# Fitting a nanobody to a DUF302 protein

The site on this DUF302 domain-containing protein from Bacillota mixes two kinds of chemistry. Target W127, L128 and M131 form a hydrophobic patch on a helix, bordered by charged R31, K120 and E124, and by K11 on a strand. A binder has to cover the greasy surface without stranding polar groups away from water. All structures and binding outcomes here are computational predictions, not measurements, and may be mistaken.

Target sequence: MKEDKAMLFVKKSECSVKTCAHFLKEVLKKRKIPIFAVYDHGENAKTVGMEMPETIVIVFGNPSIGTKLMLENAAIALELPLKIAIWEEDQHTYVATNRLLPLAERYGICEVEILQQMEKLVEELVWLTAMQKRSLC

Starting nanobody: QLQLVESGGGLVQAGGSLRLSCTASGSYDVIGWFRQGPGKEREFVAVIFVASGSKYYVDSVKGRFTISRDNAKNTLYLQMNSLKSEDTAVYYCAAGFLSGEPGEWYWGKGTRVTVSS

Structure prediction before any mutation:
């Protein structure tokens, strides 16, 4: 059984996947939030001779915050660092992240405020990224 | 019902400064400024996210414009310095909610800024 909508924060954008990804990377850089990885699944598919709609994942976060959570329960490392996915579907671009507050119960995190602050940040980043107009891209 | 009232627009010489105000009658999660120049589409200028205080600017105004908010007066400001003719536009205050769709904004009536050479 899948809990996709209850576990995701998703917004639709009028900009392309690449434009949204570029904007998000620039915002993270300006805020001095480390980017750990960028996965271009579309390009990865091409390396094995396959085609798929544009799909990019940006992996980022503050190591000091992630460390505090993992000291409570190392298994939460499966959920970290934070990720935002940007993909094309039916000629629309979507920007999404996993909801973080459910992780408190799942992993027994006592410092719920850390997850609340992280969730507010990532939701603001998703909203800001998705609200870009085509003319600004 | 959320209402937004802009003020502070006017005529200013290039290189000059101007400060726009927007007074809001209710609550919101995000508030900012958009502008529409002659023959152009409305474009994003700057926003503040209320909970975090985070601010974001379009690249063309970064370093010249400063967005700020007075919580006690529920008033948003845009300080515009080093103005250029390209900044000529109607400036709109806009507010939104994180639970809404991106692009679903409550709009003010706008205030006109004209930058002359």
């Amino acid at each position: 059984m899948k809990e996709d909508k209850a576990m995701l924060f998703v917004k639709k954008s009028e900009c392309s996947v690449k434009t949204c990804a570029h904007f998000l990377k620039e915002v993270l850089k300006k805020r001095k939030i480390p980017i750990f990885a960028v996965y271009d699944h579309g390009e990865n598919a091409k390396t094995v001779g396959m085609e798929m709609p544009e799909t990019i994942v940006i992996v980022f976060g503050n190591p000091s915050i992630g460390t505090k959570l993992m000291l409570e329960n190392a298994a939460i490392a499966l959920e970290l660092p934070l990720k935002i996915a940007i993909w094309e579907e039916d000629q629309h671009t979507y920007v999404a992240t996993n909801r973080l507050l459910p992780l408190a119960e799942r992993y027994g995190i006592c410092e719920v405020e850390i997850l609340q602050q992280m969730e507010k940040l990532v939701e603001e980043l998703v909203w800001l990224t998705a609200m870009q107009k085509r003319s600004l891209c | 019902q959320l209402q937004l009232v802009e003020s502070g627009g006017g005529l200013v010489q290039a290189g000059g400064s101007l400060r726009l105000s927007c007074t809001a009658s209710g609550s919101y999660d995000v508030i900012g400024w958009f502008r529409q120049g002659p023959g152009k589409e409305r474009e994003f200028v700057a926003v503040i996210f209320v909970a975090s205080g985070s601010k974001y600017y379009v690249d063309s105004v970064k370093g010249r414009f400063t967005i700020s908010r007075d919580n006690a007066k529920n008033t948003l400001y845009l300080q515009m310095n080093s103005l250029k003719s390209e900044d000529t536009a109607v400036y709109y205050c806009a507010a939104g909610f994180l639970s809404g769709e991106p692009g679903e904004w409550y709009w003010g009536k706008g205030t006109r800024v004209t930058v002359s050479s």

Numbering runs sequentially along each chain, with no antibody scheme. At the start, binder V30, F49 and L98 meet target W127, while binder F44, V47, P102 and W105 gather around target M131. Each step mutates the working design, the best nanobody so far, and only improvements carry forward.

## Step 1: S52->K, P102->M

S52->K with P102->M is disfavored by the calculation. In the working design, S52 hydrogen-bonds to target E124, and P102 rests against target K11, A130 and M131. The variant cannot be placed reliably, so whether the lysine reaches E124 is unknown.

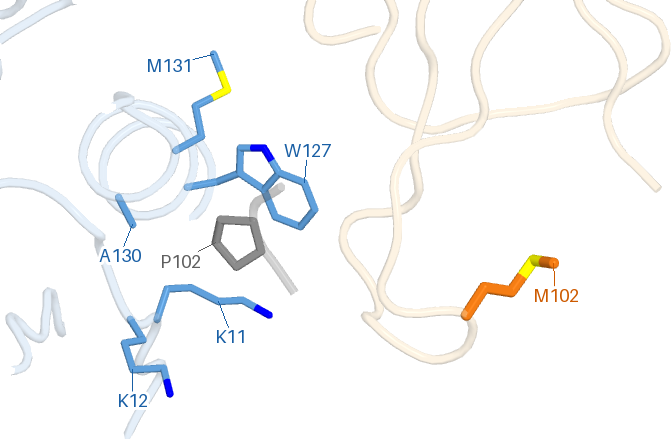
P102->M overlaid on the earlier pose near target K11, A130 and M131, with the old side chain gray, the new orange and target residues blue. Dashes in these pictures mark polar contacts in a single prediction; the discussion ignores those that don't recur across predictions.

## Step 2: F49->E, L98->I

F49->E plus L98->I underperforms in silico, leaving the binding geometry uncertain. Binder F49 lies across target E124, W127 and L128, while L98 touches W127 and forms a backbone hydrogen bond with target K11. A carboxylate plausibly suits neither the hydrophobic patch nor acidic E124, though the isoleucine may also contribute.

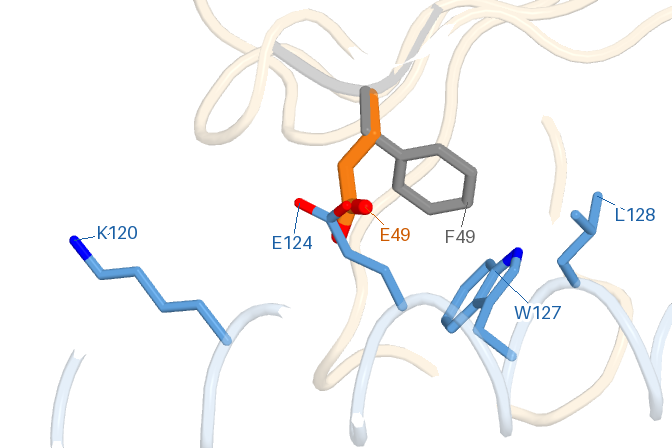
F49->E overlaid on the earlier pose beside target E124, W127 and L128.

## Step 3: F49->Y, F97->W

Together, F49->Y and F97->W are expected to reduce affinity. Both enlarge an aromatic side chain and add a polar group, one on the hydrophobic patch and one where F97 only grazes target W127. No dependable pose emerges to explain the loss.

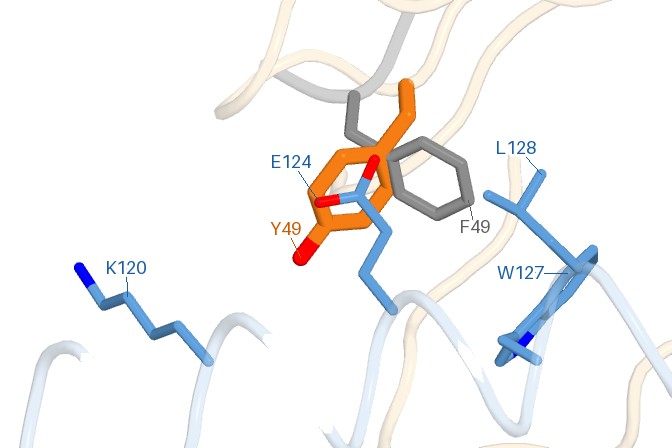
F49->Y with target K120, E124, W127 and L128.

## Step 4: F49->H, W105->Y

F49->H with W105->Y is predicted to be damaging. Smaller, more polar rings replace the phenylalanine over target W127 and L128 and the tryptophan against target M131. Poorer hydrophobic coverage is a reasonable guess, but the new contacts are unresolved.

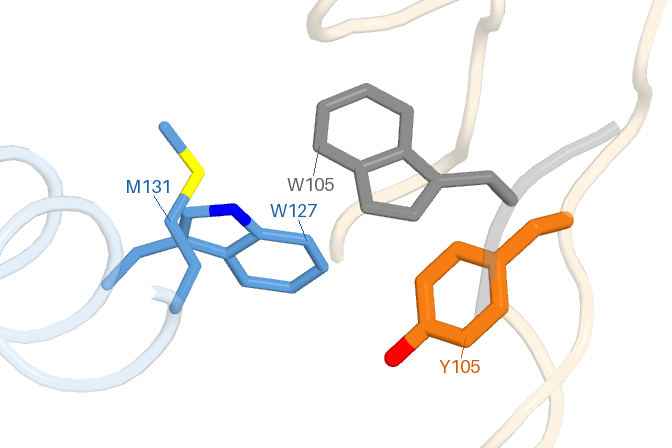
W105->Y superimposed on the earlier pose near target W127 and M131.

## Step 5: V30->Q, F49->Y

The calculation disfavors V30->Q combined with F49->Y. Both original side chains offer nonpolar surface to target W127, and the added amide and hydroxyl may be costly to bury there. The variant's placement is too uncertain to check this.

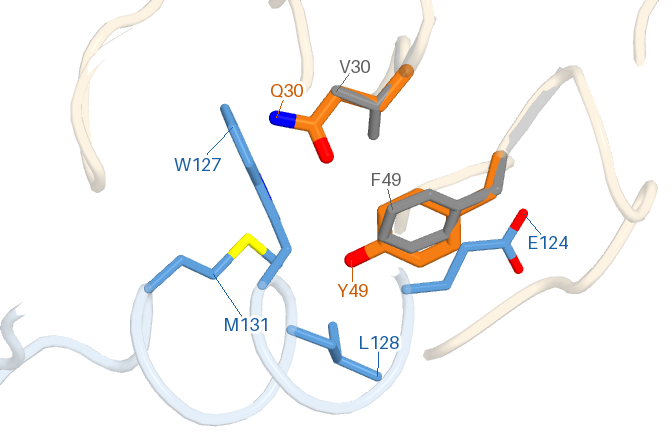
V30->Q and F49->Y overlaid on the earlier pose near target E124, W127, L128 and M131.

## Step 6: F49->R, A51->L

F49->R and A51->L jointly underperform in silico, without a trustworthy pose. Binder A51 has no stable target contact to lose, whereas F49 covers target W127 and L128. Arginine could in principle pair with target E124, but any such benefit appears insufficient.

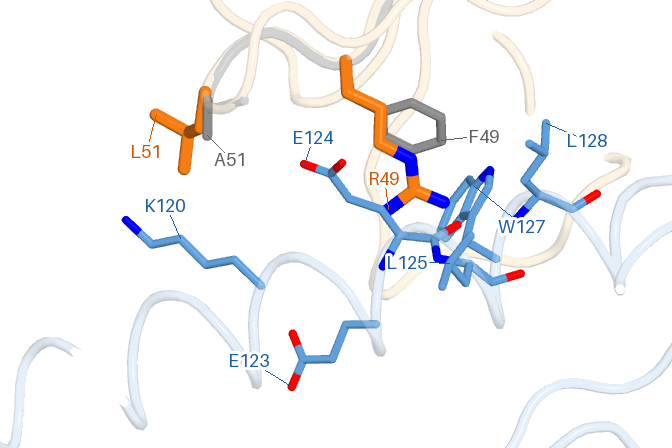
F49->R and A51->L overlaid on the earlier pose along target K120, E124, W127 and L128.

## Step 7: L98->P, E101->M

L98->P with E101->M is favored by the calculation and becomes the working design. Proline gives up leucine's contact with target W127 and its backbone bond to target K11, merely brushing target F9 and K11. M101, replacing a marginally engaged glutamate, finds no lasting partner.

The nanobody shifts: its D29 now touches and hydrogen-bonds to W127, and F97 takes over from G100 in backbone bonding to K11. Binder Y56 and P102 lose target V27 and A130, respectively. The gain may come from this rearrangement more than from either new side chain.

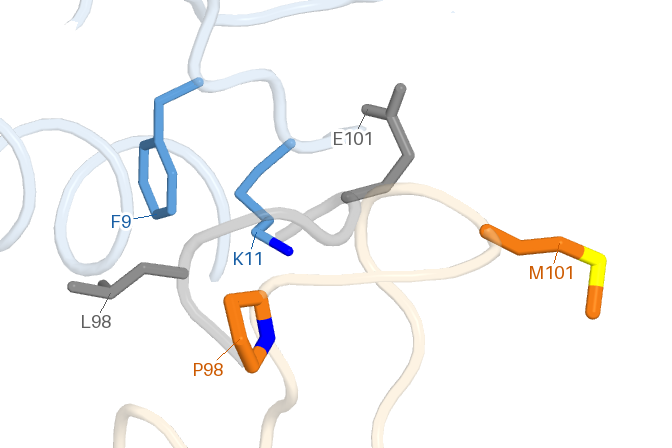
L98->P and E101->M near target F9 and K11, with the old binder overlaid on the new pose.

## Step 8: A51->V, S52->N

A51->V plus S52->N is predicted to be severely damaging. In the working design, A51 now sits against target K120, and S52 still bonds to target E124. Branching at 51 or altered hydrogen-bond geometry at 52 might upset this loop, but no reliable structure distinguishes them.

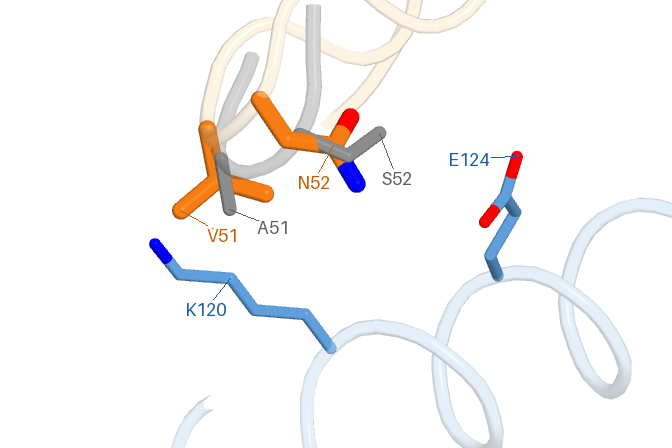
A51->V and S52->N beside target K120 and E124.

## Step 9: F97->R, M101->E

F97->R with M101->E is expected to enhance affinity, and both mutations carry forward. R97 keeps the backbone bond to target K11, and the restored E101, like the methionine, has no steady partner. Charged residues may simply suit these lightly engaged positions.

Binder S99 gains contact with target F9 and a hydrogen bond to the target V10 backbone. Against that, binder D29 and P102 lose target W127 and K11, respectively, and binder E41 approaches the like-charged target E14.

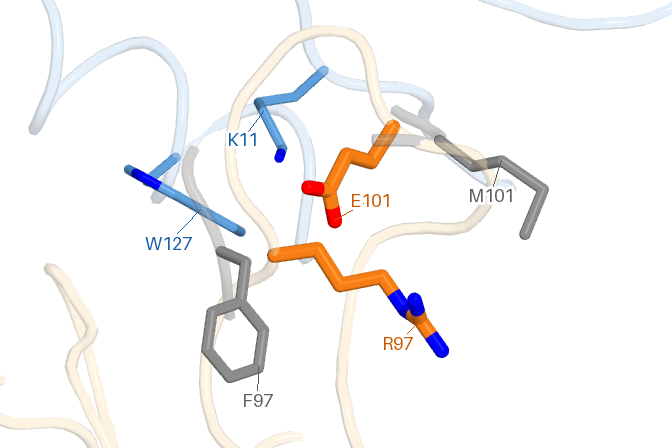
F97->R and M101->E with target K11 and W127.

## Step 10: A51->I, R97->P

The calculation strongly disfavors A51->I with R97->P. Isoleucine retains alanine's contact with target K120, but P97 only skims target K11 and W127. The backbone bond to K11 disappears, as does the bond from binder S99 to target V10. Proline lacks an amide hydrogen and restricts the loop, a plausible cause, although I51 may share responsibility.

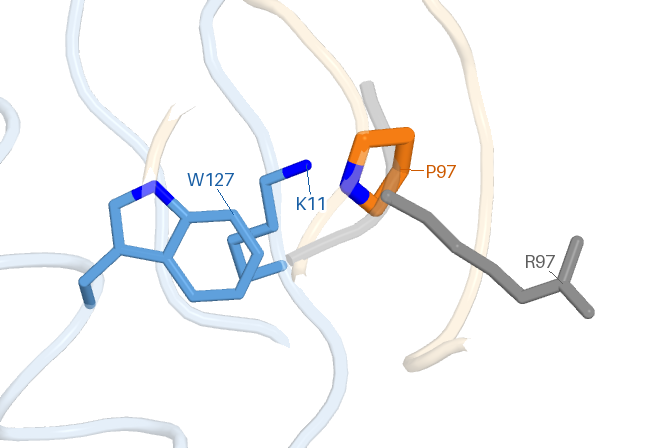
R97->P near target K11 and W127.

## Step 11: R97->G, E104->D

R97->G plus E104->D is expected to reduce affinity. Binder E104 lies against target K11 and K12, forming a salt bridge with the first and a hydrogen bond with the backbone of the second. The shorter aspartate loses all this and just grazes target W127. Glycine drops the backbone bond to K11, and binder S99 releases target F9 and V10. New contacts from binder P102 to target V10 and Y94 apparently do not compensate.

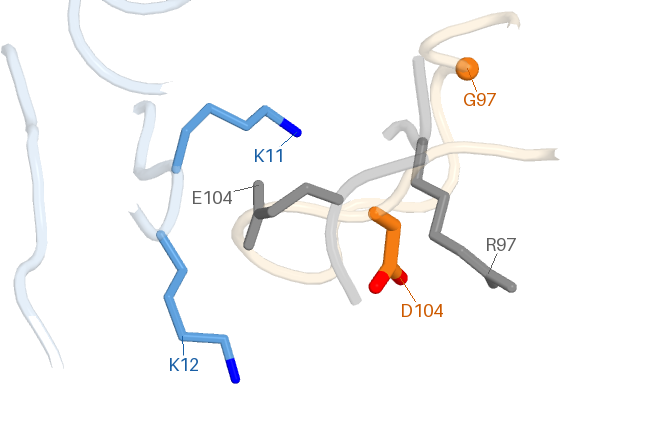
R97->G and E104->D beside target K11 and K12.

## Step 12: F49->L, E104->D

F49->L with E104->D underperforms badly in silico and has no well-defined placement. Leucine stays hydrophobic but lacks the broad ring that spans target E124, W127 and L128, so shape may matter here. The shortened acid also puts the salt bridge to target K11 at risk.

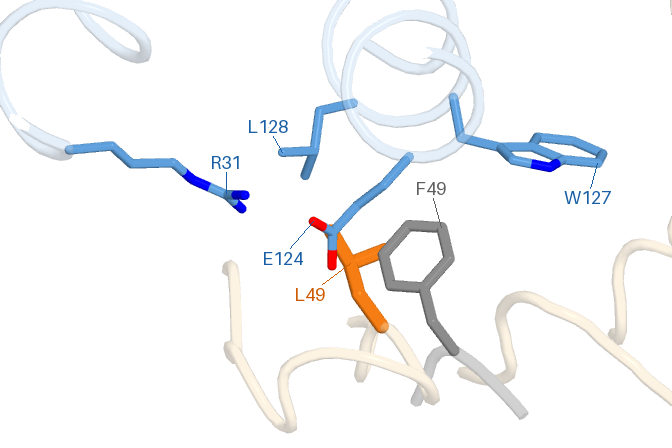
F49->L among target R31, E124, W127 and L128.

## Step 13: S54->K, S99->W

S54->K and S99->W together are predicted to be highly damaging. Binder S54 lightly touches target E124, while S99 fits against target F9 and bonds to the V10 backbone. Much larger residues may not fit these spots, though their actual positions remain undetermined.

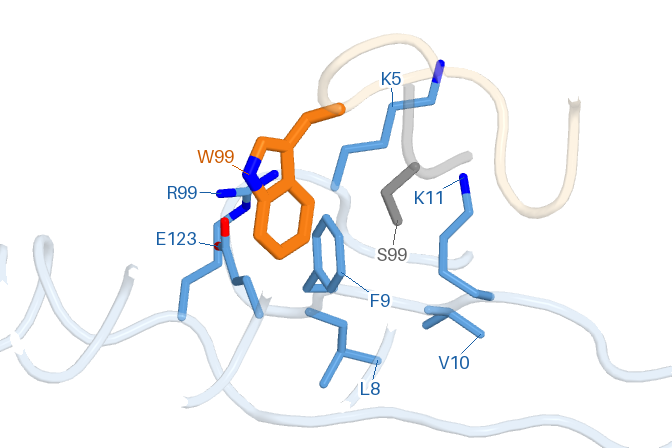
S99->W superimposed on the earlier pose near target F9, V10 and K11.

## Step 14: S99->D, E104->D

S99->D with E104->D is predicted to be tolerated, with essentially no change, so the working design stays. D99 loses serine's contacts with target F9 and V10, and D104 loses glutamate's hold on target K11 and K12, while binder D29 regains target W127. The lost interactions are apparently dispensable or offset, hinting that the partner mutations mattered in steps 11 and 12.

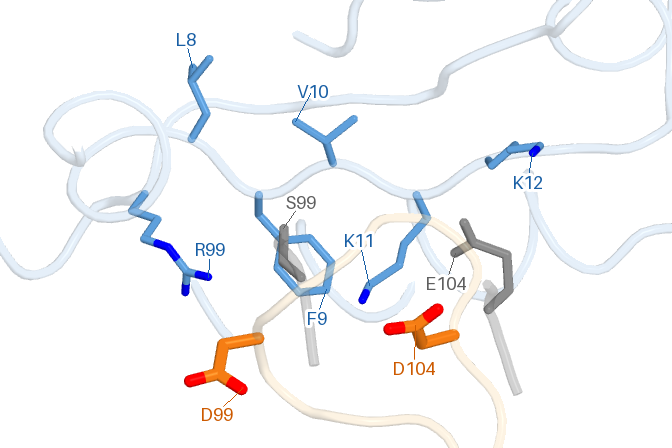
S99->D and E104->D along target F9, V10, K11 and K12.

## Step 15: S52->F, P98->F

S52->F with P98->F outperforms the working design in silico and replaces it. F52 trades serine's hydrogen bond to target E124 for packing against target Q117, K120 and L121. Where proline scarcely reached target K11, F98 forms a backbone bond to it and nestles against target F9, E123 and W127.

The pose moves: binder G100 bonds to K11 again, and P102 meets K11 and W127. Binder E41 leaves target E14, V47 leaves target M131, and R97 loses its K11 bond. Broader nonpolar burial probably explains the gain, but neither ring is tested alone.

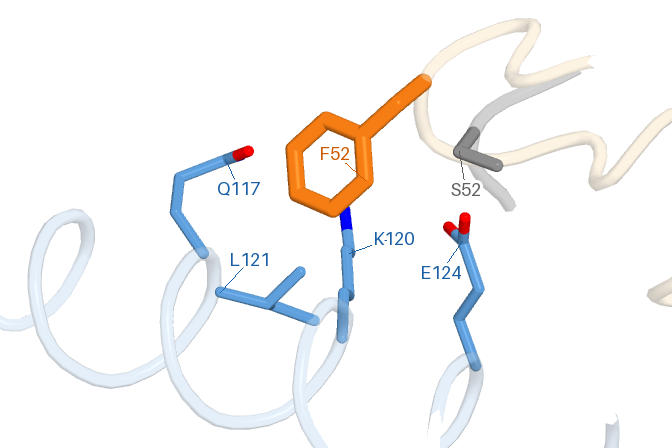
S52->F with target Q117, K120, L121 and E124.

## Step 16: F49->Y, S99->E

F49->Y plus S99->E is disfavored by the calculation. Tyrosine preserves the ring's contacts with target E124, W127 and L128 and adds a hydrogen bond to the L128 backbone. Binder position 99 only brushes target K11, before and after. These contacts do not explain the loss.

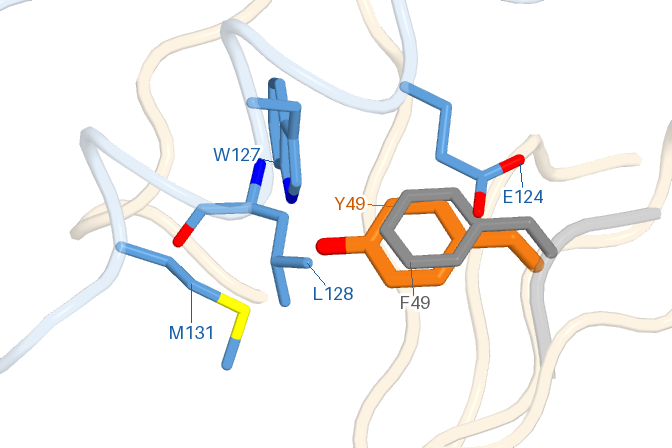
F49->Y beside target E124, W127, L128 and M131.

## Step 17: S54->K, G96->F

S54->K with G96->F is expected to reduce affinity sharply, and no credible pose results. Binder S54 now hydrogen-bonds to target E124, while G96 sits at the fringe of target W127. Lysine may be too long or be repelled by target R31, and replacing glycine could strain the loop.

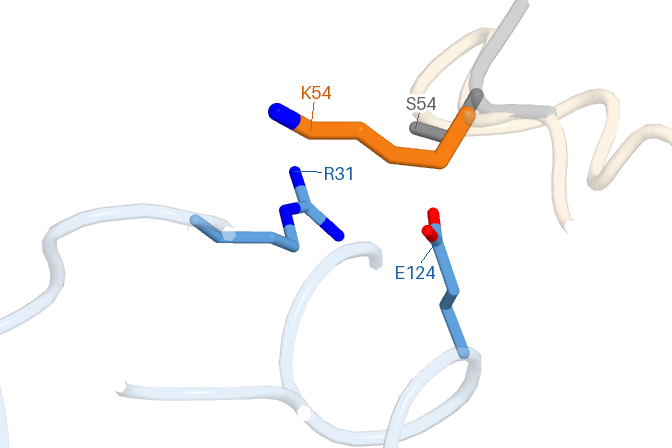
S54->K overlaid on the earlier pose near target R31 and E124.

## Step 18: F49->R, Y56->D

F49->R together with Y56->D is strongly disfavored by the calculation. Both original rings cover target L128, and Y56 also hydrogen-bonds to target R31 and E124. The new arrangement is unclear, but exchanging rings for charges likely strips cover from the hydrophobic patch.

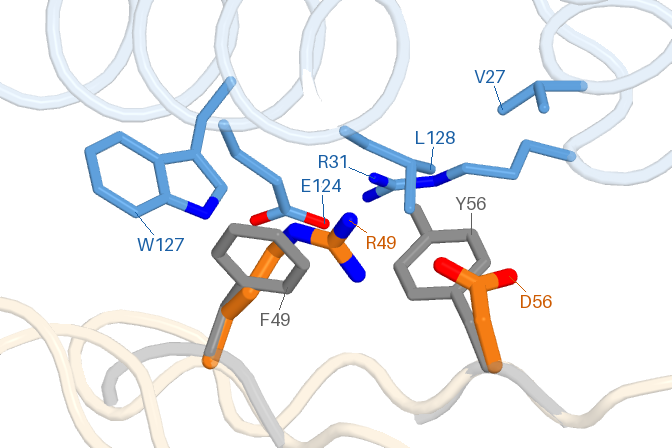
F49->R and Y56->D overlaid on the earlier pose near target R31, E124, W127 and L128.

## What this target wants

The best design comes from step 15 and differs from the start by S52->F, F97->R and L98->F. It far outperforms the start in silico, with moderate confidence in its modelled interface.

Final nanobody: QLQLVESGGGLVQAGGSLRLSCTASGSYDVIGWFRQGPGKEREFVAVIFVAFGSKYYVDSVKGRFTISRDNAKNTLYLQMNSLKSEDTAVYYCAAGRFSGEPGEWYWGKGTRVTVSS

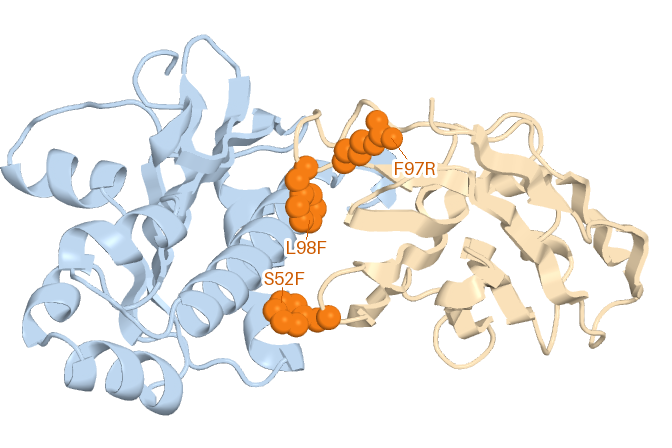
The final complex, with the target pale blue, the binder pale orange and side chains that differ from the start as orange spheres.

The predictions favor broad, largely aromatic coverage of the target helix. Binder F49 spans target E124, W127 and L128, F52 extends to target L121, and F98 bridges target F9 and W127. Binder V30, F44, P102 and W105 complete the nonpolar surface around target W127 and M131.

At the charged border, the favored contacts come from neutral groups: binder S54 and Y56 offer hydroxyls to target E124, Y56 also reaches target R31, and F98 and G100 make backbone bonds with target K11.

Because mutations come in pairs, the cautions are inferences. The predictions favor keeping phenylalanine at binder position 49, where every variant carrying a charged, polar aromatic or aliphatic replacement fares worse. They also argue against enlarging A51 or G96, placing lysine at 54 or aspartate at 56, and putting proline or glycine at 97.